# Shaping a minibinder against spermidine N(1)-acetyltransferase

A tryptophan on one helix marks the binding site on spermidine N(1)-acetyltransferase, a polyamine-acetylating enzyme from the Sinorhizobium/Ensifer group. Beside it run strands bearing charged side chains, and these lead into a loop rich in aspartate and arginine.

Target sequence: MNASSTPPIELNGQDFLLRRAQESDVEARLALGRDPEIYRMFGGDAFVTRPYTQADSEAWLRANSEHPAAWIIDRDGLIGEVRLDNIDRHDRRASFAIGILDRKLLGQGIGTAATKLVLGHAFGELALHRVSLRVLAFNERAIASYRKCGFSIEGREREAALVDGEWHDDIMMGILAHEFSAPKDKPQGK

Starting binder, 83 residues: RWIADSSDEELRRYAEEAGSLPFEDLRYVAQRIRALRAAGVDPELIEEFEQDFNSIVYWALLNGRYPRSNLERLMRRLAREAP

Backbone model:
Amino acid sequence: MNASSTPPIELNGQDFLLRRAQESDVEARLALGRDPEIYRMFGGDAFVTRPYTQADSEAWLRANSEHPAAWIIDRDGLIGEVRLDNIDRHDRRASFAIGILDRKLLGQGIGTAATKLVLGHAFGELALHRVSLRVLAFNERAIASYRKCGFSIEGREREAALVDGEWHDDIMMGILAHEFSAPKDKPQGK
Amino acid sequence: RWIADSSDEELRRYAEEAGSLPFEDLRYVAQRIRALRAAGVDPELIEEFEQDFNSIVYWALLNGRYPRSNLERLMRRLAREAP
């Protein structure tokens, strides 16, 4: 069994799916473009935003489709992405990243639900010991979401990011396998 | 196409465009992956390193910034391996 070439298993949420990237996602991602508000939450300069091109979208598709643990968040189409980076099988850990790419869907709990689903996979099938992440200190929505998922703040890198000409802190968060409570199972609907 | 096979000139361009990935770190990672590959280290593990490096660089270019700690974790994983 070749684990590095095995596509990620689809993960089912209540009203969304975490699925593999597919060819049609290029056009969908391009249509979402590079939203300045969303871009800033990842550490980009909102007022110096380069256009999002076809080449960018194709690179994005390749990055997702070739990644061993990256998913598209699908709710009536592409709305975001989520992944486990740097899976270390020796230390049994990975880094976590998620992005809702449609500003109309920010703050609706989708990110929290998707995060919990990936954590269940990380601590279950992948048998990881811990998952960690970095988030800009001003991204209060993301920090609150991560706390709801069971992440704890583990540190602060002071003035580690220059965003829109201002220095901002990075917040480091982590969760251990024994701290995670899987999402409640839903009865099979008929 | 693996980022690990990029020239130093290409890696320097990635570092300048991304802003948060120092050229010297990108060069170290690329050189280390190539050295492990040449030494015949487990091909599945090498592919994992190559995929992670691609992911780091592509996300940094797409988002304009990438967590440096992810690059540092990859560097730690690479240093653990013996050629």

The structures and binding effects described here are all inferred by computation, and none is measured.

In the starting design, binder helix 3 lays Y58, W59 and L62 against the target helix that carries W60 and A63, while binder E48 forms a salt bridge with target R89. The loop after helix 3 reaches target F42, G43, R134 and A161. Binder helix 4 presents R73, R76, R77 and R80 to the target loop containing N86, D88 and D91. Each design mutates the running best, which at first is this starting design.

## Design 1: W59N

W59N, in binder helix 3, is predicted to weaken binding. The original tryptophan rests against target W60, A63, N64, E81 and R83, spanning a helix and a strand. With asparagine, the binder cannot be placed reliably on the target. A small polar amide probably cannot cover the surface that the broad indole ring does.

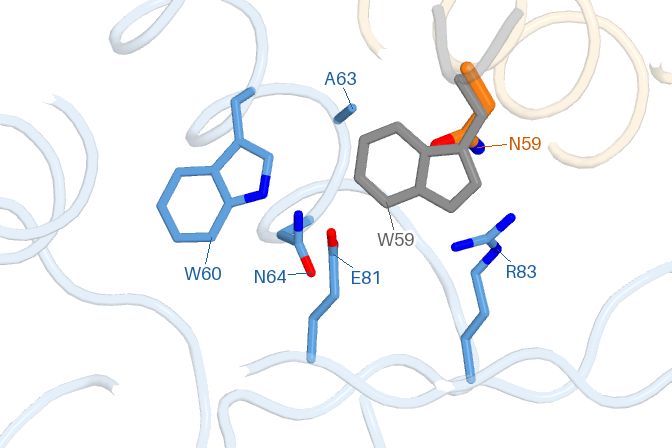
W59N beside target W60, A63, N64, E81 and R83, with the old side chain in gray, the new one in orange and target residues in blue. Only one of the repeated predictions is pictured each time, with dashes for its possible hydrogen bonds; only those that persist from model to model count as bonds in the text.

## Design 2: E44D

E44D, also in helix 3, scores about level with the running best and is not kept. Glutamate lies against target N2, whereas the shorter aspartate only grazes target N2 and S4. Elsewhere, binder R73 trades its contacts with target D91 and R93 for a hydrogen bond to S95. The contact with the target's N-terminus appears to matter little.

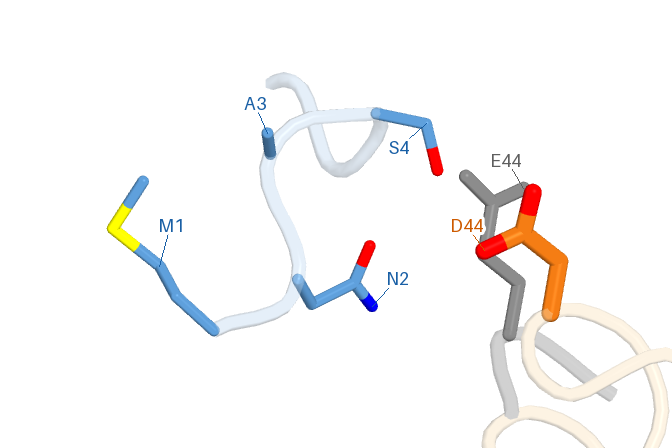
E44D near target M1, N2, A3 and S4.

## Design 3: N63D/R73S

N63D/R73S, in the binder's loop and helix 4, leaves predicted binding essentially unchanged, so the starting design stays. Binder position 63 loses its contact with target F42. At binder position 73, serine gives up the salt bridge to target D91 but also removes a positive charge from beside target R93. These effects may cancel, although the pairing hides what each mutation does alone.

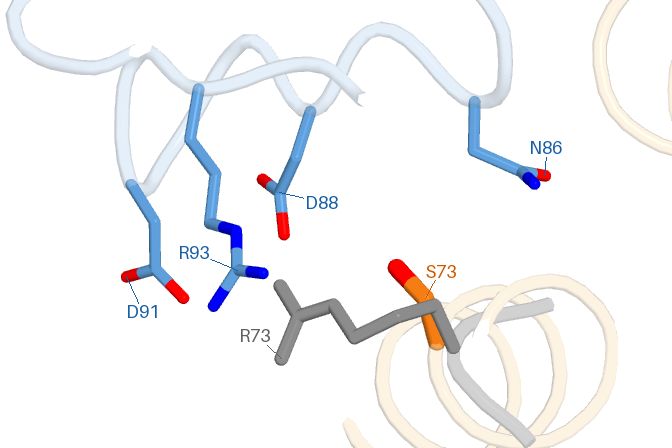
R73S among target N86, D88, D91 and R93.

## Design 4: P83I

P83I, at the binder's C-terminus, brings a large predicted loss. The proline has no persistent contact with the target, yet the isoleucine variant has no dependable binding position. The contacts do not explain this result.

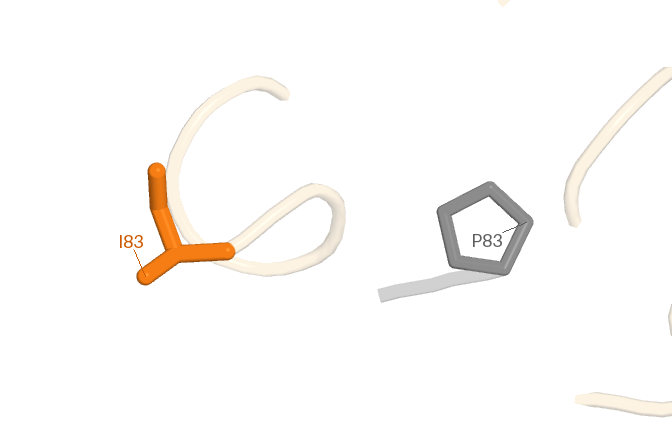
P83I laid onto the earlier design's pose, with no target residue close enough to be drawn.

## Design 5: E44D/R80H

E44D/R80H scores far below the running best. In helix 4, binder R80 forms salt bridges with target D88 and D91 and leans on H90, and the variant yields no trustworthy complex. Since E44D alone is about neutral, R80H is the likelier cause. Histidine is shorter than arginine and mostly uncharged, which would make it a poor partner for the aspartates.

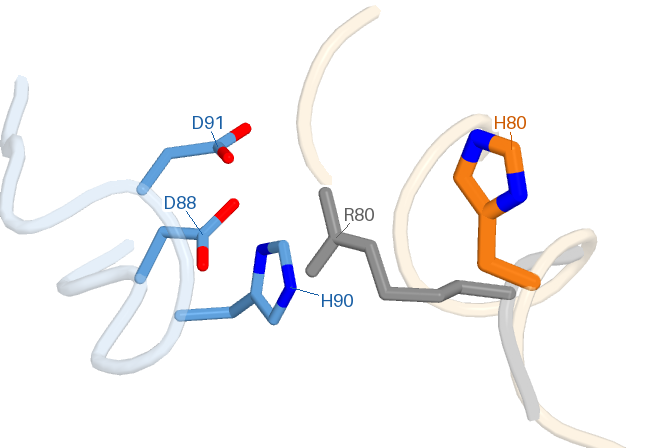
R80H laid onto the earlier design's pose, near target D88, H90 and D91.

## Design 6: R13A/W59M

With R13A/W59M, the modelled interface deteriorates sharply. Binder R13, in helix 1, makes no lasting target contact, while binder W59 covers the patch between target W60 and R83. The variant's placement is uncertain. Flexible methionine may be a poor substitute for a flat ring, but an effect of R13A on the binder's fold cannot be excluded.

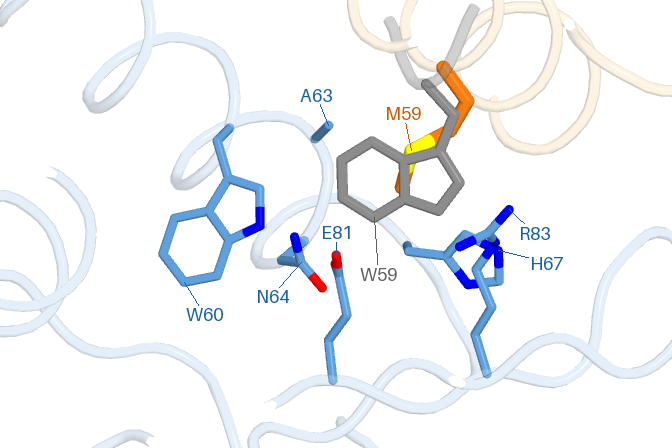
W59M with target W60, A63, N64, H67, E81 and R83.

## Design 7: S55A/R73Y

S55A/R73Y is predicted to bind better and becomes the running best. Binder position 55, in helix 3, only skims the target as either serine or alanine. In helix 4, binder R73 pairs with target D91 but sits close to the like charge of target R93. The tyrosine instead lies against target N86, D88 and R93 and hydrogen bonds to D88 and D91.

A neutral ring with a hydroxyl plausibly suits this mixture of charges, offering surface and hydrogen bonding without repulsion. Alanine also tends to stabilize helices, however, so the gain belongs to the pair.

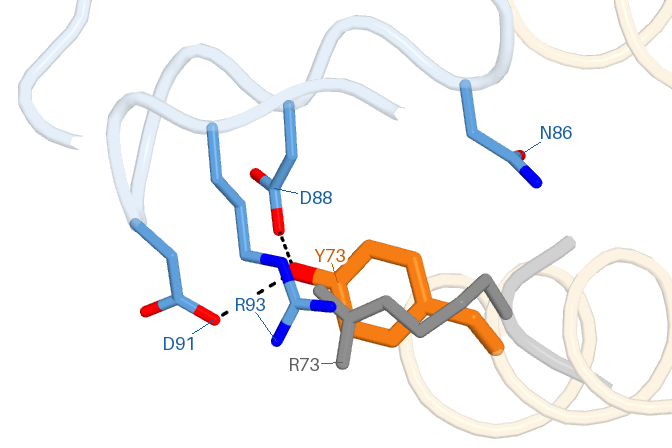
R73Y with target N86, D88, D91 and R93.

## Design 8: E48Y/R77Y

E48Y/R77Y is predicted to bind far worse than the new running best. Binder E48 has a salt bridge to target R89, and binder R77 hydrogen bonds to target N86 and the I87 backbone while touching D88. With both replaced, no reliable arrangement emerges. These positions may depend on charge and flexibility that tyrosine lacks, though either mutation could account for the loss.

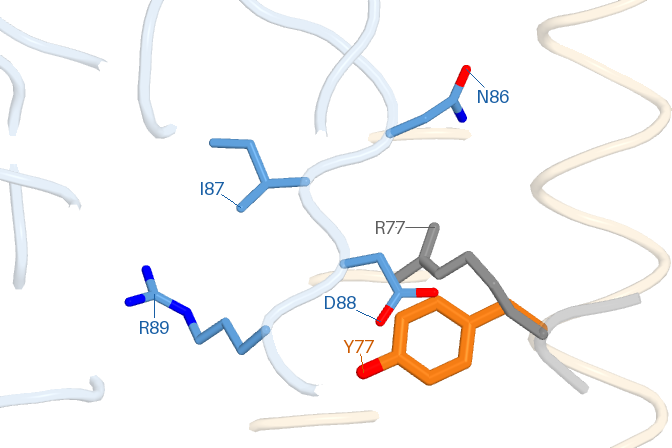
R77Y beside target N86, I87, D88 and R89.

## Design 9: S69G

S69G, in binder helix 4, makes no appreciable difference to predicted binding and is not carried forward. Serine hydrogen bonds to target R134, and glycine, lacking the hydroxyl, hardly meets it. That bond seems dispensable, perhaps because water can satisfy the arginine about as well.

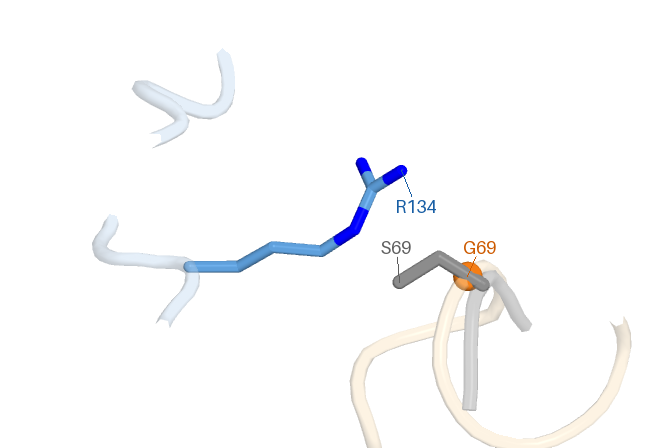
S69G next to target R134.

## Design 10: Y73S

Y73S scores below the running best. Serine keeps only a faint contact with target N86, losing the ring's packing and the hydrogen bonds to target D88 and D91. New contacts from binder N54 to target E66 and from binder L62 to target D56 do not make up the difference. Because binder A55 is unchanged, the comparison suggests that the tyrosine itself contributes.

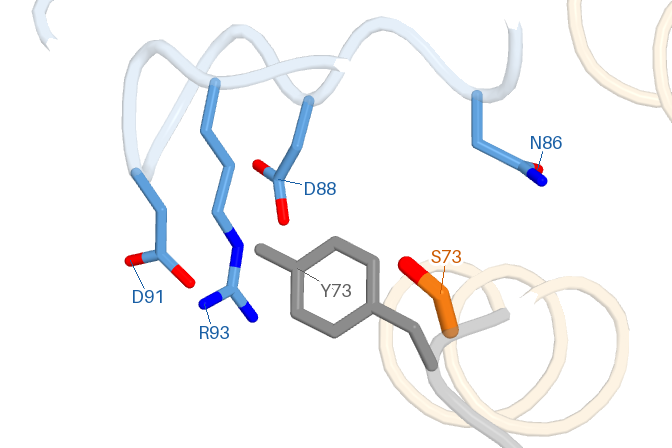
Y73S with target N86, D88, D91 and R93.

## Design 11: W59R

W59R gives a predicted loss. In the running best, binder W59 sits against target A63, N64, E81 and R83. Arginine makes a hydrogen bond to target N64 and a salt bridge with E81, but it also presses its positive charge against target R83. Repulsion and the missing ring probably outweigh the new polar bonds, so a salt bridge has to be judged together with its neighbors.

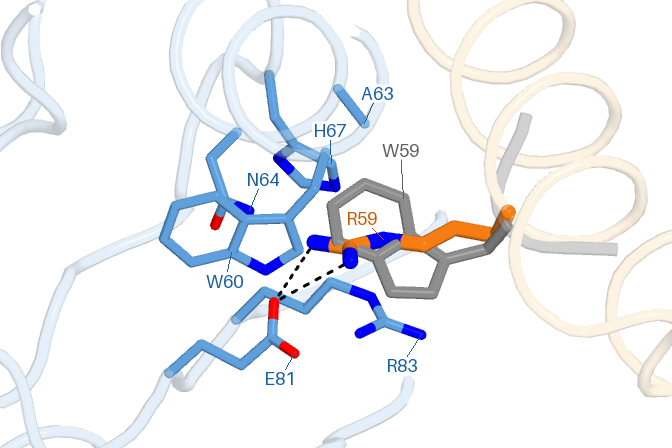
W59R among target W60, A63, N64, H67, E81 and R83.

## Design 12: W59Q

W59Q is predicted to weaken binding. Glutamine still reaches target R83 but loses the contacts with A63, N64 and E81. Since it is neutral, repulsion cannot be the general explanation at this binder position. Asparagine, methionine, arginine and glutamine all lack the indole's broad, rigid face, which is the likelier common thread.

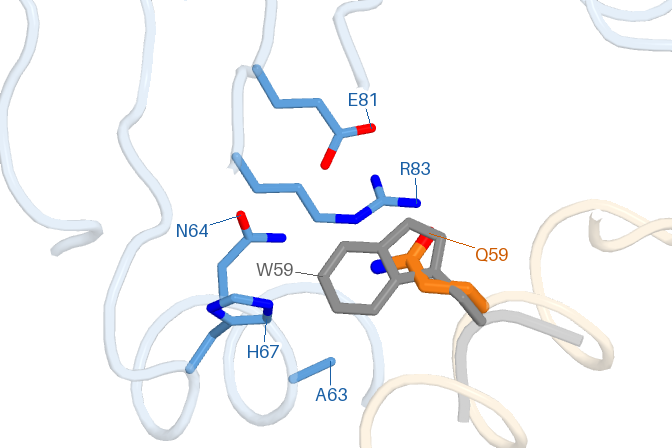
W59Q near target A63, N64, H67, E81 and R83.

## Design 13: N63Q

With N63Q in the binder's loop, the modelled interface improves, and the mutation joins S55A/R73Y in the running best. Binder N63 has a backbone hydrogen bond to target Y39, whereas the longer glutamine merely brushes target Y39, F42 and R83.

The added contacts lie elsewhere. Binder E47 hydrogen bonds to target N2, binder Y58 meets target R62, and binder R65 hydrogen bonds to the backbone of target A160. The glutamine's own contacts do not explain the gain, which may come from the binder settling differently.

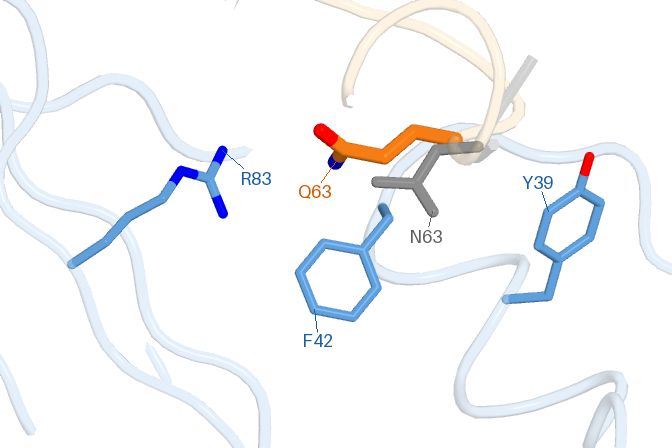
N63Q beside target Y39, F42 and R83.

## Design 14: R65L/R77H

R65L/R77H scores far below the running best. Binder R65, in the loop, rests on target G43 and A161, hydrogen bonds to the A160 backbone and forms a salt bridge with D170. Binder R77 engages target N86, I87 and D88. The variant has no well-defined binding mode. Leucine cannot make the polar bonds and histidine lacks arginine's reach, so both are plausible causes, and this design cannot separate them.

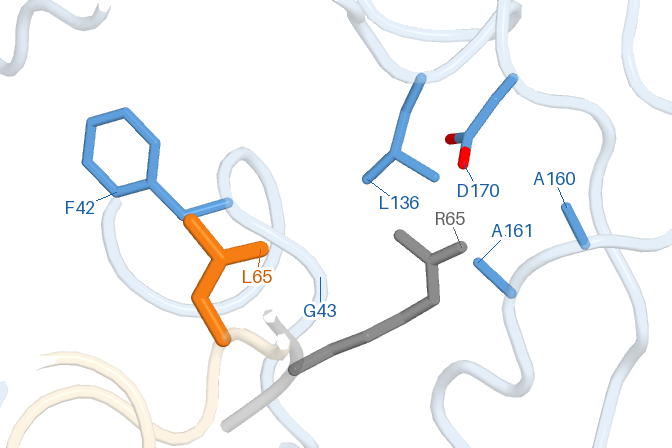
R65L with target F42, G43, L136, A160, A161 and D170.

## Design 15: Y73S

Y73S, now in a binder carrying Q63, is predicted to bind worse. Serine scarcely reaches target N86 and leaves D88, D91 and R93 without the tyrosine's contacts. The bonds from binder E47, R65 and R76 to target N2, A160 and D91, respectively, also disappear. The preference for tyrosine over serine thus holds in both backgrounds.

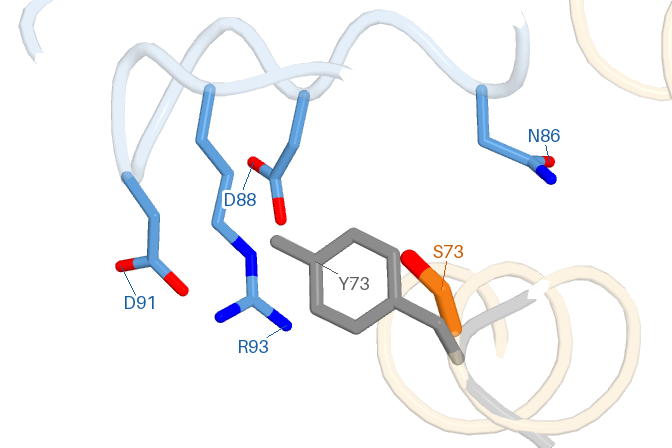
Y73S near target N86, D88, D91 and R93.

## Design 16: Y73W/R80Q

Y73W/R80Q, both in helix 4, produces a large predicted loss. Tryptophan lies against target N86, I87 and D88 and keeps a hydrogen bond to D88, but no longer engages D91 or R93. Glutamine makes no sustained contact where binder R80 pairs with target D88 and D91. Nearby, binder N70 shifts its hydrogen bond from target S95 to N86, and binder R77 loses its bond to N86.

Losing the charge at binder position 80 would fit both this result and design 5, but the bulkier ring may share the blame.

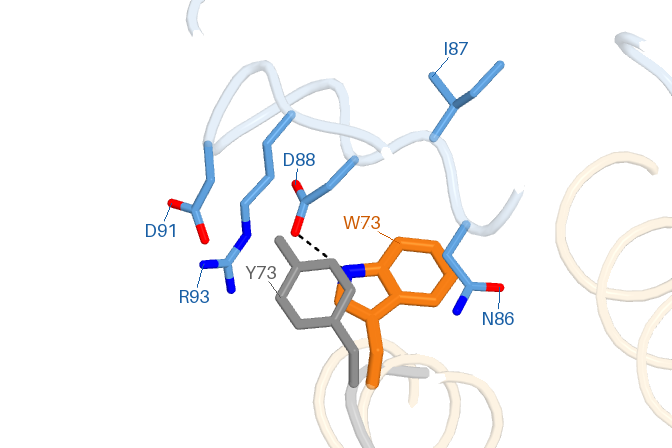
Y73W among target N86, I87, D88, D91 and R93.

## Design 17: D52N

D52N, in helix 3, is predicted to strengthen binding and is kept. Aspartate makes only glancing contact with target N86. Asparagine settles against it and hydrogen bonds to the backbone of target I87. The side chains are similar in size, but the amide can donate a hydrogen bond and brings no negative charge toward the loop's aspartates, which may explain the better fit.

Binder E48 also gains packing and a backbone hydrogen bond at target R89, while approaching the like charge of target D88. The gain comes despite lost bonds from binder E47 to target N2 and from binder Y73 and R76 to target D91.

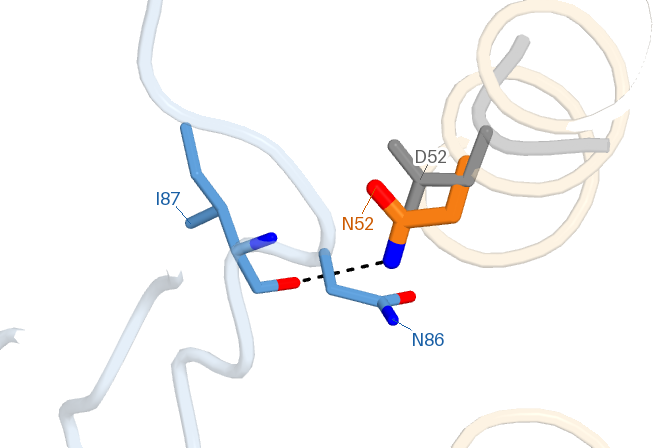
D52N beside target N86 and I87.

## The overall best design

The best design carries D52N/S55A/N63Q/R73Y. It scores far above the starting design, and its interface is predicted with confidence.

Final sequence: RWIADSSDEELRRYAEEAGSLPFEDLRYVAQRIRALRAAGVDPELIEEFEQNFNAIVYWALLQGRYPRSNLEYLMRRLAREAP

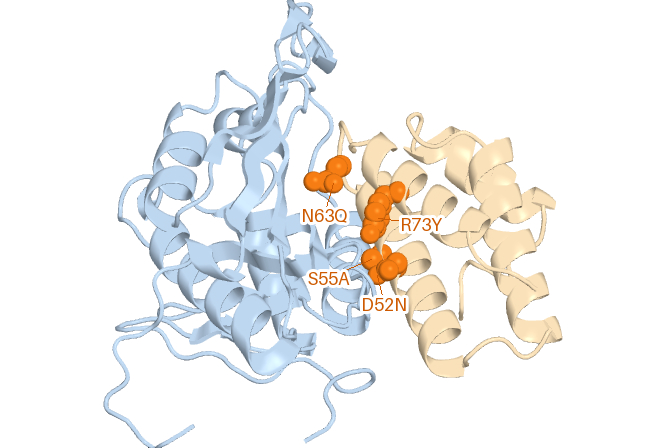
The whole final complex, with the target in pale blue, the binder in pale orange and the side chains of D52N/S55A/N63Q/R73Y as orange spheres.

## What this target wants from a binder

The predictions favor a broad aromatic face against target A63, N64, E81 and R83. Binder W59 supplies it, with Y58 and L62 extending the contact along the target helix. At the target loop from N86 to D91, they favor neutral side chains that both pack and hydrogen bond: asparagine at binder position 52 and tyrosine at 73. Glutamine is preferred to asparagine at binder position 63, apparently for indirect reasons, while the separate value of binder A55 is untested.

Charged binder residues surround these contacts, with E48 facing target R89, R65 facing target D170 and R77 facing target D88. The predictions favor keeping them, along with binder R80, although the evidence comes from paired mutations and R80 is not among the final design's steady contacts. Binder positions 44 and 69 tolerate the shorter side chains tried there.

The changes to avoid, by these predictions, are replacing binder W59 with a nonaromatic residue, shrinking Y73 to serine and stripping charges that face opposite charges on the target. They also favor leaving binder P83 in place, even though it has no steady hold on the target.